Nanobody edits against a bacterial nucleotidyltransferase domain protein

The target is a bacterial polymerase beta nucleotidyltransferase domain-containing protein, with this sequence: MERADLQKFIDDYCAGRSEIVACCLFGSYAAGKQRKGSDVDVAFLLDASVPRSHYFDQRLLYHNDLARLLRLDIHPVIMNDAGEVLLEQILGKGVTIFNRDPQQLSRFRAIRLAMIAEFAPYRNRMEEVLFRKYKEDPVHG

The starting nanobody, numbered sequentially along its chain, is: QVQLVESGGGLVQPGRSLRLSCAASGYPLDLFSNAWYRQAPGKQRELVASIDPGGIIKYADSVKGRFTISRDNGKNTVYLQMNSLKPEDTAVYYCNVNRGRYWGQGTQVTVSS

Computed backbone of the complex, before any changes:
């Protein structure tokens, strides 16, 4: 499936679901480096009215729905509770393919990238400590 | 490619029934809003009935109580059961998916004595 067709179908899906503020493509499909069998990495920003207790079920719903729609392997992520490393990838190198509320997305991006930058010194120090404990470089995910 | 195929139209007498079908390929219908629209000669296309992914159904006032929209997810098909047909129901009926994004070719319904 071409990336343009993929974006069109995901946009169709998101447009009818008011809880979805924005959707970003990331990973190999965002970079145009996908191969047969590559997962489609898709990140969703949900509206603030969605309780955190619903995020797991929403992720599963999007997984099942998009797998049926696209007939591809899907890796859905909820941005609202994603970890710093994953968010850095999504917000830094991802491609926004659906955006219902540009102000809400822009605010989320600005806040979370600022938090990531503030935490980076602590993360780097933590990695230094872990590296000193091992003779080999650890495999980082 | 998304493809919608309508069937079930025809010529019938007033008071009779017809069932329209819209079979979809390339697009799971239950993930999107489904609707039937109709267009009579010289008139604008109007909404007849809709069903959204959550199962919320809406009808035009002119057909409420007489028409029923339904969906069979296993067959990926949306239906319009049309009972107590009137000459005013004469129109080309169109299947629509995703709020105007995809349209069928239309099927003629003619209600005449």
């Amino acid at each position: 499936m071409e990336r343009a067709d993929l974006q069109k179908f995901i946009d169709d899906y998101c447009a009818g679901r008011s809880e979805i503020v924005a959707c970003c493509l990331f990973g190999s499909y965002a970079a145009g480096k996908q191969r047969k069998g590559s997962d489609v990495d898709v990140a969703f920003l949900l509206d603030a009215s969605v309780p955190r207790s619903h995020y797991f079920d929403q992720r599963l719903l999007y997984h099942n729905d998009l797998a049926r729609l696209l007939r591809l392997d899907i890796h859905p992520v909820i941005m609202n509770d994603a970890g710093e490393v994953l968010l850095e990838q999504i917000l830094g190198k991802g491609v926004t393919i659906f955006n219902r509320d540009p102000q809400q997305l822009s605010r989320f991006r600005a806040i979370r990238l600022a938090m990531i930058a503030e935490f980076a010194p602590y993360r780097n120090r933590m990695e230094e400590v872990l590296f000193r404990k091992y003779k080999e470089d650890p495999v980082h995910g | 490619q998304v493809q919608l195929v309508e069937s079930g139209g025809g010529l019938v007498q007033p008071g009779r029934s017809l069932r329209l079908s819209c079979a979809a390929s390339g697009y799971p219908l239950d993930l999107f809003s489904n609707a039937w629209y109709r267009q009579a000669p010289g008139k604008q296309r109007e909404l007849v009935a809709s069903i959204d992914p959550g199962g919320i159904i809406k009808y035009a006032d002119s057909v409420k109580g007489r028409f029923t929209i339904s969906r069979d997810n296993g067959k990926n098909t949306v239906y319009l059961q049309m009972n107590s047909l009137k000459p005013e129901d004469t129109a080309v009926y169109y299947c629509n998916v995703n709020r105007g994004r995809y349209w069928g070719q239309g099927t003629q319904v003619t209600v005449s004595s």

Every structure and every effect on binding described here is a computational prediction, not a measurement.

We begin by changing leucine 31 to glutamine in the nanobody's CDR1 loop, and the complex is predicted to be far less stable. In the parent, meaning the best design so far, Leu31 rests against the target's Asp65 and makes a backbone hydrogen bond to its Arg17. With glutamine, the model cannot place the nanobody reliably. A polar amide may be a poor substitute for leucine's nonpolar tip here. We keep the parent.

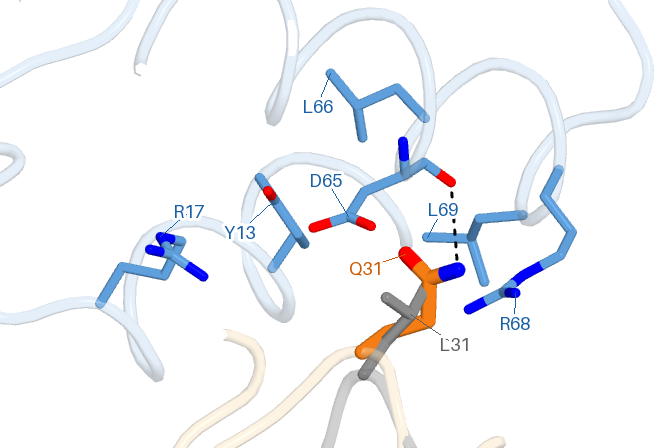
Leucine 31 to glutamine near the target's Arg17, Asp65 and Leu69, with the old side chain in gray, the new one in orange and target residues in blue. Only one of the repeated predictions is pictured each time, with dashes for its possible hydrogen bonds; some don't hold up in repeat predictions, and the text doesn't count them.

The next design combines leucine 31 to threonine, phenylalanine 32 to isoleucine and, in CDR3, tyrosine 102 to arginine. According to the structural model, binding decreases sharply. In the parent, Phe32 lies against the target's Asp12, Tyr13 and Leu69, and Tyr102 hydrogen-bonds to Asp12. The variant has no trustworthy pose, and we cannot divide the blame among the edits. All are dropped.

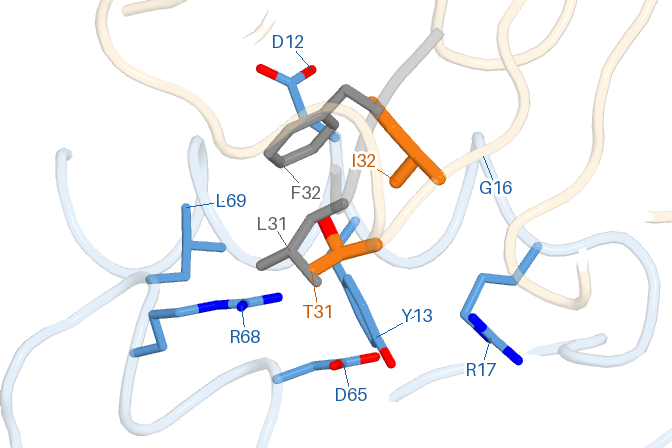
Leucine 31 to threonine and phenylalanine 32 to isoleucine, with the target's Asp12, Tyr13, Arg17, Asp65 and Leu69.

Now take glycine 26 to serine, tyrosine 27 to glutamate and arginine 99 to asparagine. This variant is predicted to bind more tightly than the parent. Tyr27 lies against the target's Phe9, Asp12 and Leu69 and hydrogen-bonds to Asp12. Glu27 keeps that packing, but trades the bond for a negative charge close to the aspartate, which would ordinarily repel it. Position 26 has no lasting contact before or after, and position 99 only grazes the target's Gly16. The contacts do not explain the gain, but all three edits go into the new parent.

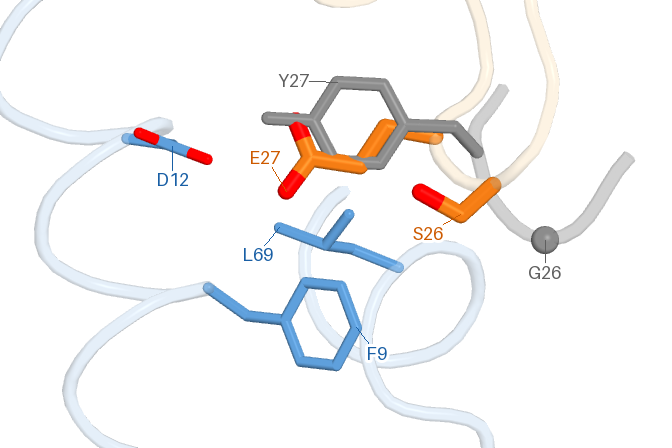
Tyrosine 27 to glutamate and glycine 26 to serine, beside the target's Phe9, Asp12 and Leu69.

Following phenylalanine 32 to tryptophan and tyrosine 102 to histidine, the modelled complex is much less stable. Trp32 hydrogen-bonds to the backbone of the target's Asp12 and reaches Leu69, but loses the contact Phe32 has with Tyr13. His102 keeps tyrosine's bond to Asp12. Meanwhile the nanobody's Glu27 parts from Asp12, and its Leu31 from Arg68. The larger ring may be shifting CDR1, though histidine could share the responsibility. The parent stays.

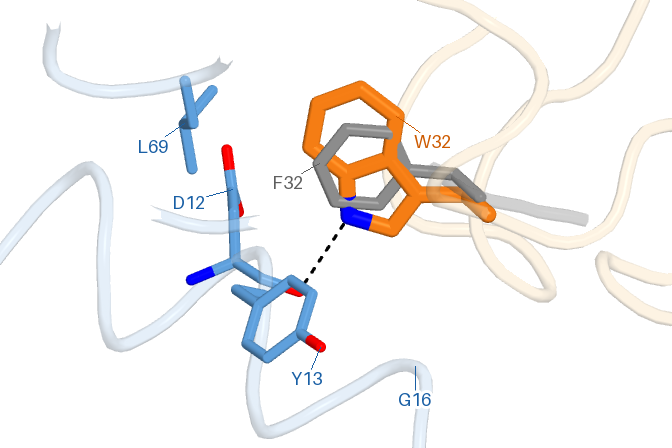
Phenylalanine 32 to tryptophan, with the target's Asp12, Tyr13, Gly16 and Leu69.

Next is leucine 31 to valine, on its own. The model says this greatly weakens binding. In the current parent, Leu31 sits against the target's Asp65, Arg68 and Leu69, whereas the valine design yields no dependable pose. Valine is also nonpolar, but it is shorter and branches next to the backbone. Taken with glutamine, this suggests that the site needs leucine's shape as well as its hydrophobicity. We keep leucine.

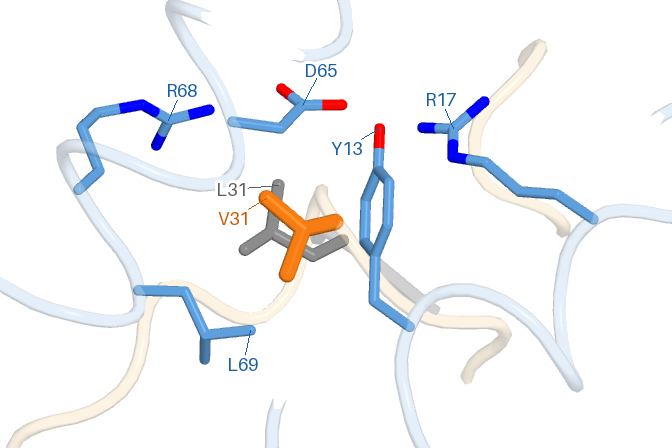
Leucine 31 to valine, with the target's Arg17, Asp65, Arg68 and Leu69.

With proline 28 to alanine in CDR1 and proline 53 to glycine in CDR2, the nanobody is expected to bind far less tightly than the parent. Pro28 only brushes the target's Arg68 and Leu69, and Pro53 its Arg17, yet without them the placement becomes uncertain. Proline restricts the backbone, so one or both may help hold a loop in shape. Both prolines stay.

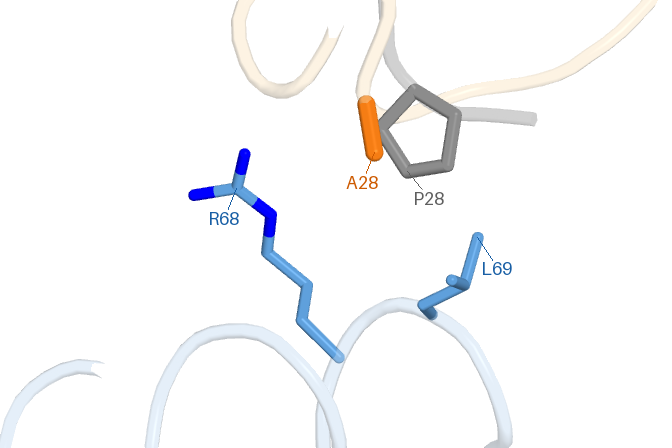
Proline 28 to alanine, next to the target's Arg68 and Leu69.

After arginine 101 to aspartate in CDR3, the predicted stability of the complex falls steeply. Arg101 forms salt bridges with the target's Asp11 and Asp12 and leans on Ala15, despite the positive Lys8 nearby. The variant has no reliable pose. The likely reason is that a short, negative side chain gives up those bridges and brings like charge to an acidic patch. Arginine is retained.

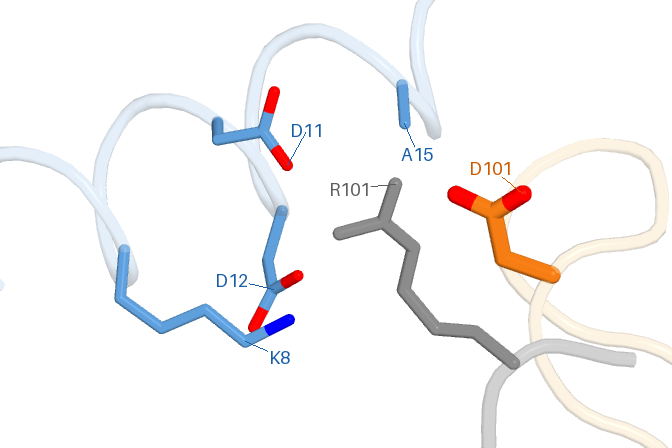
Arginine 101 to aspartate, with the target's Lys8, Asp11, Asp12 and Ala15.

We then pair leucine 31 to isoleucine with asparagine 99 to histidine. In the structural model, binding drops markedly. Ile31 still meets the target's Asp65 and Leu69, but the Arg68 contact and the backbone bond to Arg17 are gone. His99 settles against the target's Gly16, while the nanobody's Phe32 swaps Tyr13 for Leu69. Losing a backbone bond through a side-chain edit suggests that the loop sits differently, although the histidine's part is not separated out. Neither edit is kept.

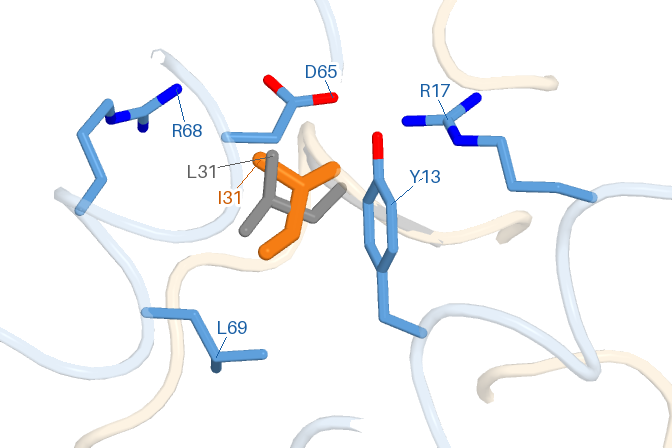
Leucine 31 to isoleucine, with the target's Tyr13, Arg17, Asp65, Arg68 and Leu69.

Consider now serine 33 to glutamate in CDR1 and glycine 54 to lysine in CDR2. The computed binding is tighter than the parent's. Neither position makes a persistent contact with the target, before or after, so the contacts offer no explanation. An effect on loop shape or longer-range electrostatics is possible, but that is conjecture. The pair is carried forward into the new parent.

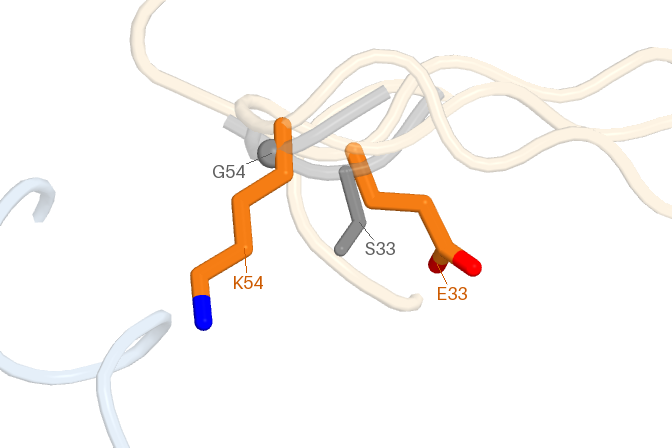
Serine 33 to glutamate and glycine 54 to lysine, with no target residue close enough to be drawn.

Following phenylalanine 32 to methionine, the complex is predicted to be much less stable. Phe32 lies against the target's Asp12 and Tyr13, but Met32 holds no steady contact at all. Because this edit comes alone, we can assign the loss to it. Methionine is nonpolar but flexible, and the site seems to favor a flat, rigid ring of phenylalanine's size. The parent stands.

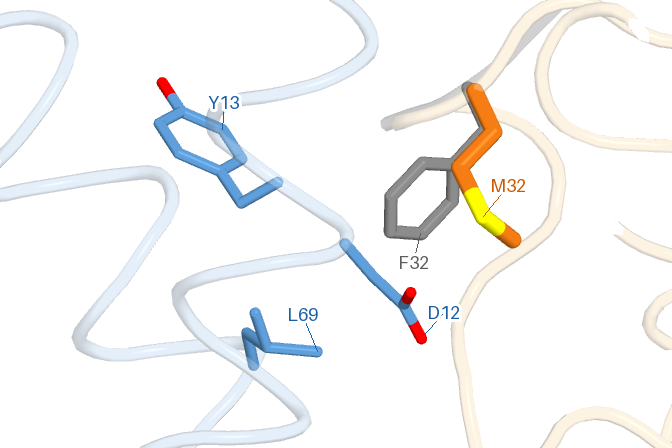
Phenylalanine 32 to methionine, with the target's Asp12, Tyr13 and Leu69.

Another design brings together leucine 31 to methionine, phenylalanine 32 to threonine and tyrosine 102 to tryptophan. By the model's account, binding is greatly reduced. No credible pose emerges, so there are no new contacts to read. The design replaces both of the neighboring CDR1 residues that have proved sensitive alone, and so tells us little about tryptophan at 102. We set it aside.

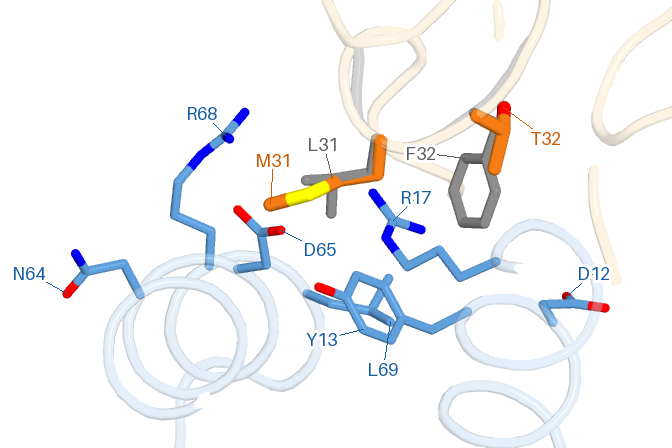
Leucine 31 to methionine and phenylalanine 32 to threonine, laid onto the parent's pose near the target's Asp12, Tyr13, Arg17 and Asp65.

Now we try glutamate 27 to isoleucine, arginine 101 to glutamate and tyrosine 102 to asparagine. This variant is predicted to bind far less tightly than the parent. Ile27 only skims the target's Phe9 and Leu69. Glu101 finds a salt bridge with the target's Lys8, but gives up those with Asp11 and Asp12. Asn102 makes no lasting contact, and the nanobody's Asn98 loses its hydrogen bond to the backbone of Asp12. The grip on Asp12 comes apart from several sides, and the new bridge apparently cannot compensate. The parent remains.

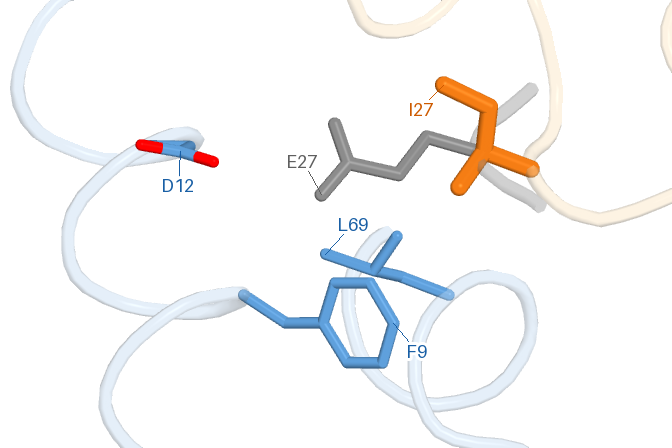
Glutamate 27 to isoleucine, with the target's Phe9, Asp12 and Leu69.

With proline 28 to glutamate, leucine 31 to aspartate and arginine 101 to alanine, the modelled complex loses a great deal of stability. Its pose is unresolved. Acidic side chains replace nonpolar ones that rest on the target's Leu69, and alanine cannot form the salt bridges to Asp11 and Asp12. Any of these changes could contribute, and none is adopted.

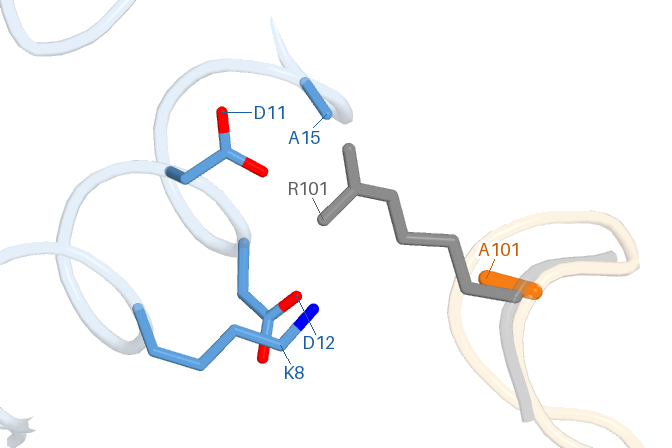
Arginine 101 to alanine, laid onto the parent's pose beside the target's Lys8, Asp11, Asp12 and Ala15.

Next come leucine 31 to phenylalanine, phenylalanine 32 to methionine and tyrosine 102 to glycine. The structural model indicates a large decrease in binding, and it cannot settle on a pose. We have already seen methionine at 32 do harm alone. A bulkier ring at 31 and the loss of the side chain that bonds to the target's Asp12 may add to that. We stay with the parent.

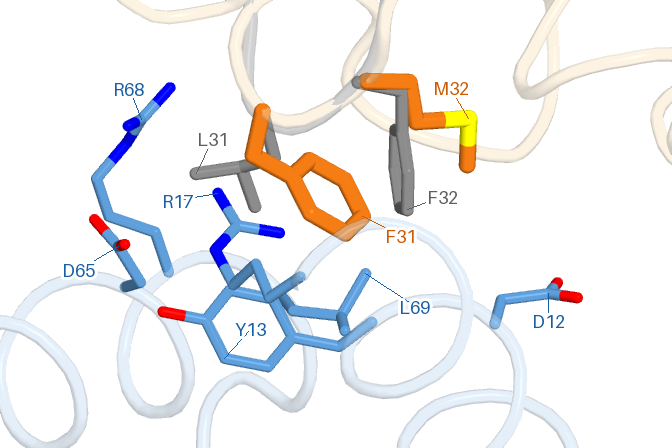
Leucine 31 to phenylalanine and phenylalanine 32 to methionine, laid onto the parent's pose near the target's Asp12, Tyr13, Arg17 and Asp65.

Take proline 28 to alanine together with tyrosine 102 to arginine. The variant is expected to bind much less tightly than the parent. Ala28 still touches the target's Leu69, and Arg102 replaces tyrosine's hydrogen bond and packing at Asp12 with a salt bridge. But the nanobody's Glu27 leaves the target's Phe9 and Asp12 and pairs with Arg71. So new salt bridges need not mean a better design, perhaps because they come here at the cost of close packing. Both edits are discarded.

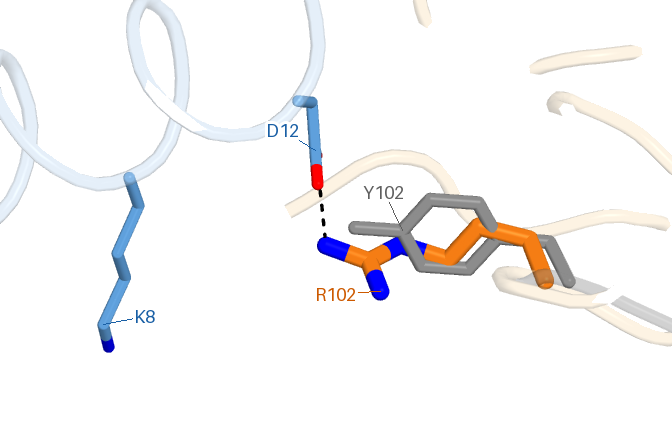
Tyrosine 102 to arginine, with the target's Lys8 and Asp12.

Following glutamate 27 to tyrosine, which restores the starting residue, the complex is predicted to be more stable. Tyr27 lies against the target's Phe9 and Leu69, and its hydroxyl can donate a hydrogen bond to Asp12 where glutamate presented a like charge. The nanobody's Pro28 regains Arg68, Phe32 regains Leu69 and Arg101 packs against Asp12, although Leu31 lets go of Leu69. This suggests that the earlier gain came from Ser26, Asn99 or both, in spite of the glutamate. The edit is kept.

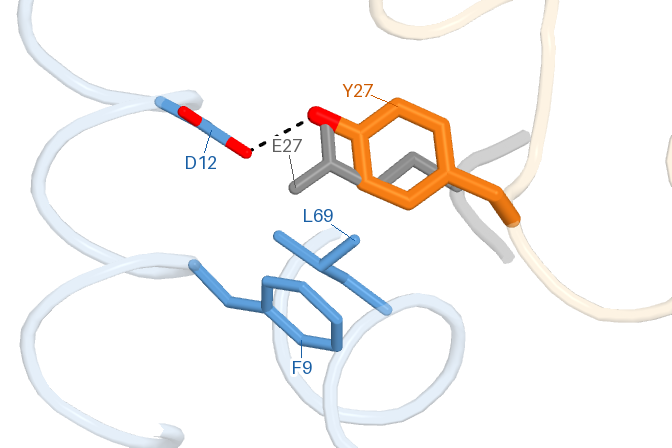
Glutamate 27 to tyrosine, with the target's Phe9, Asp12 and Leu69.

That design is the best overall, and is predicted to bind far better than the start, with a confidently modelled interface. It carries glycine 26 to serine, serine 33 to glutamate, glycine 54 to lysine and arginine 99 to asparagine. Its sequence is: QVQLVESGGGLVQPGRSLRLSCAASSYPLDLFENAWYRQAPGKQRELVASIDPKGIIKYADSVKGRFTISRDNGKNTVYLQMNSLKPEDTAVYYCNVNNGRYWGQGTQVTVSS

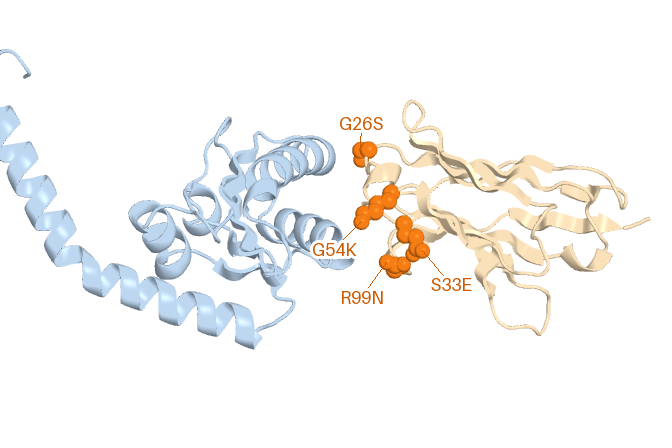
The whole final complex, with the target in pale blue, the nanobody in pale orange and the side chains that differ from the start as orange spheres.

So what does this target want? The predictions favor a nanobody that surrounds the target's Asp12 with hydrogen-bond donors and positive charge. Arg101 bridges to both Asp11 and Asp12, Tyr27 and Tyr102 bond to Asp12, and Asn98 bonds to its backbone. Alongside, they favor closely fitted nonpolar groups: the Tyr27 ring on the target's Phe9 and Leu69, Pro28 on Arg68 and Leu69, Phe32 on Tyr13 and Leu69, and leucine specifically at 31, near Arg17 and Asp65. The nanobody's Val2 on Phe9 and its Asp30 salt bridge to Arg68 are also present, though never tested.

The predictions argue against acidic side chains at 27 or 101, and against even conservative swaps at 31 or 32. Replacing Pro28 or Tyr102 also fares badly, though only ever alongside other edits. The lasting changes are at 26, 33, 54 and 99, which have little or no contact with the target, so the predictions favor preserving the contact residues and exploring the loop positions around them.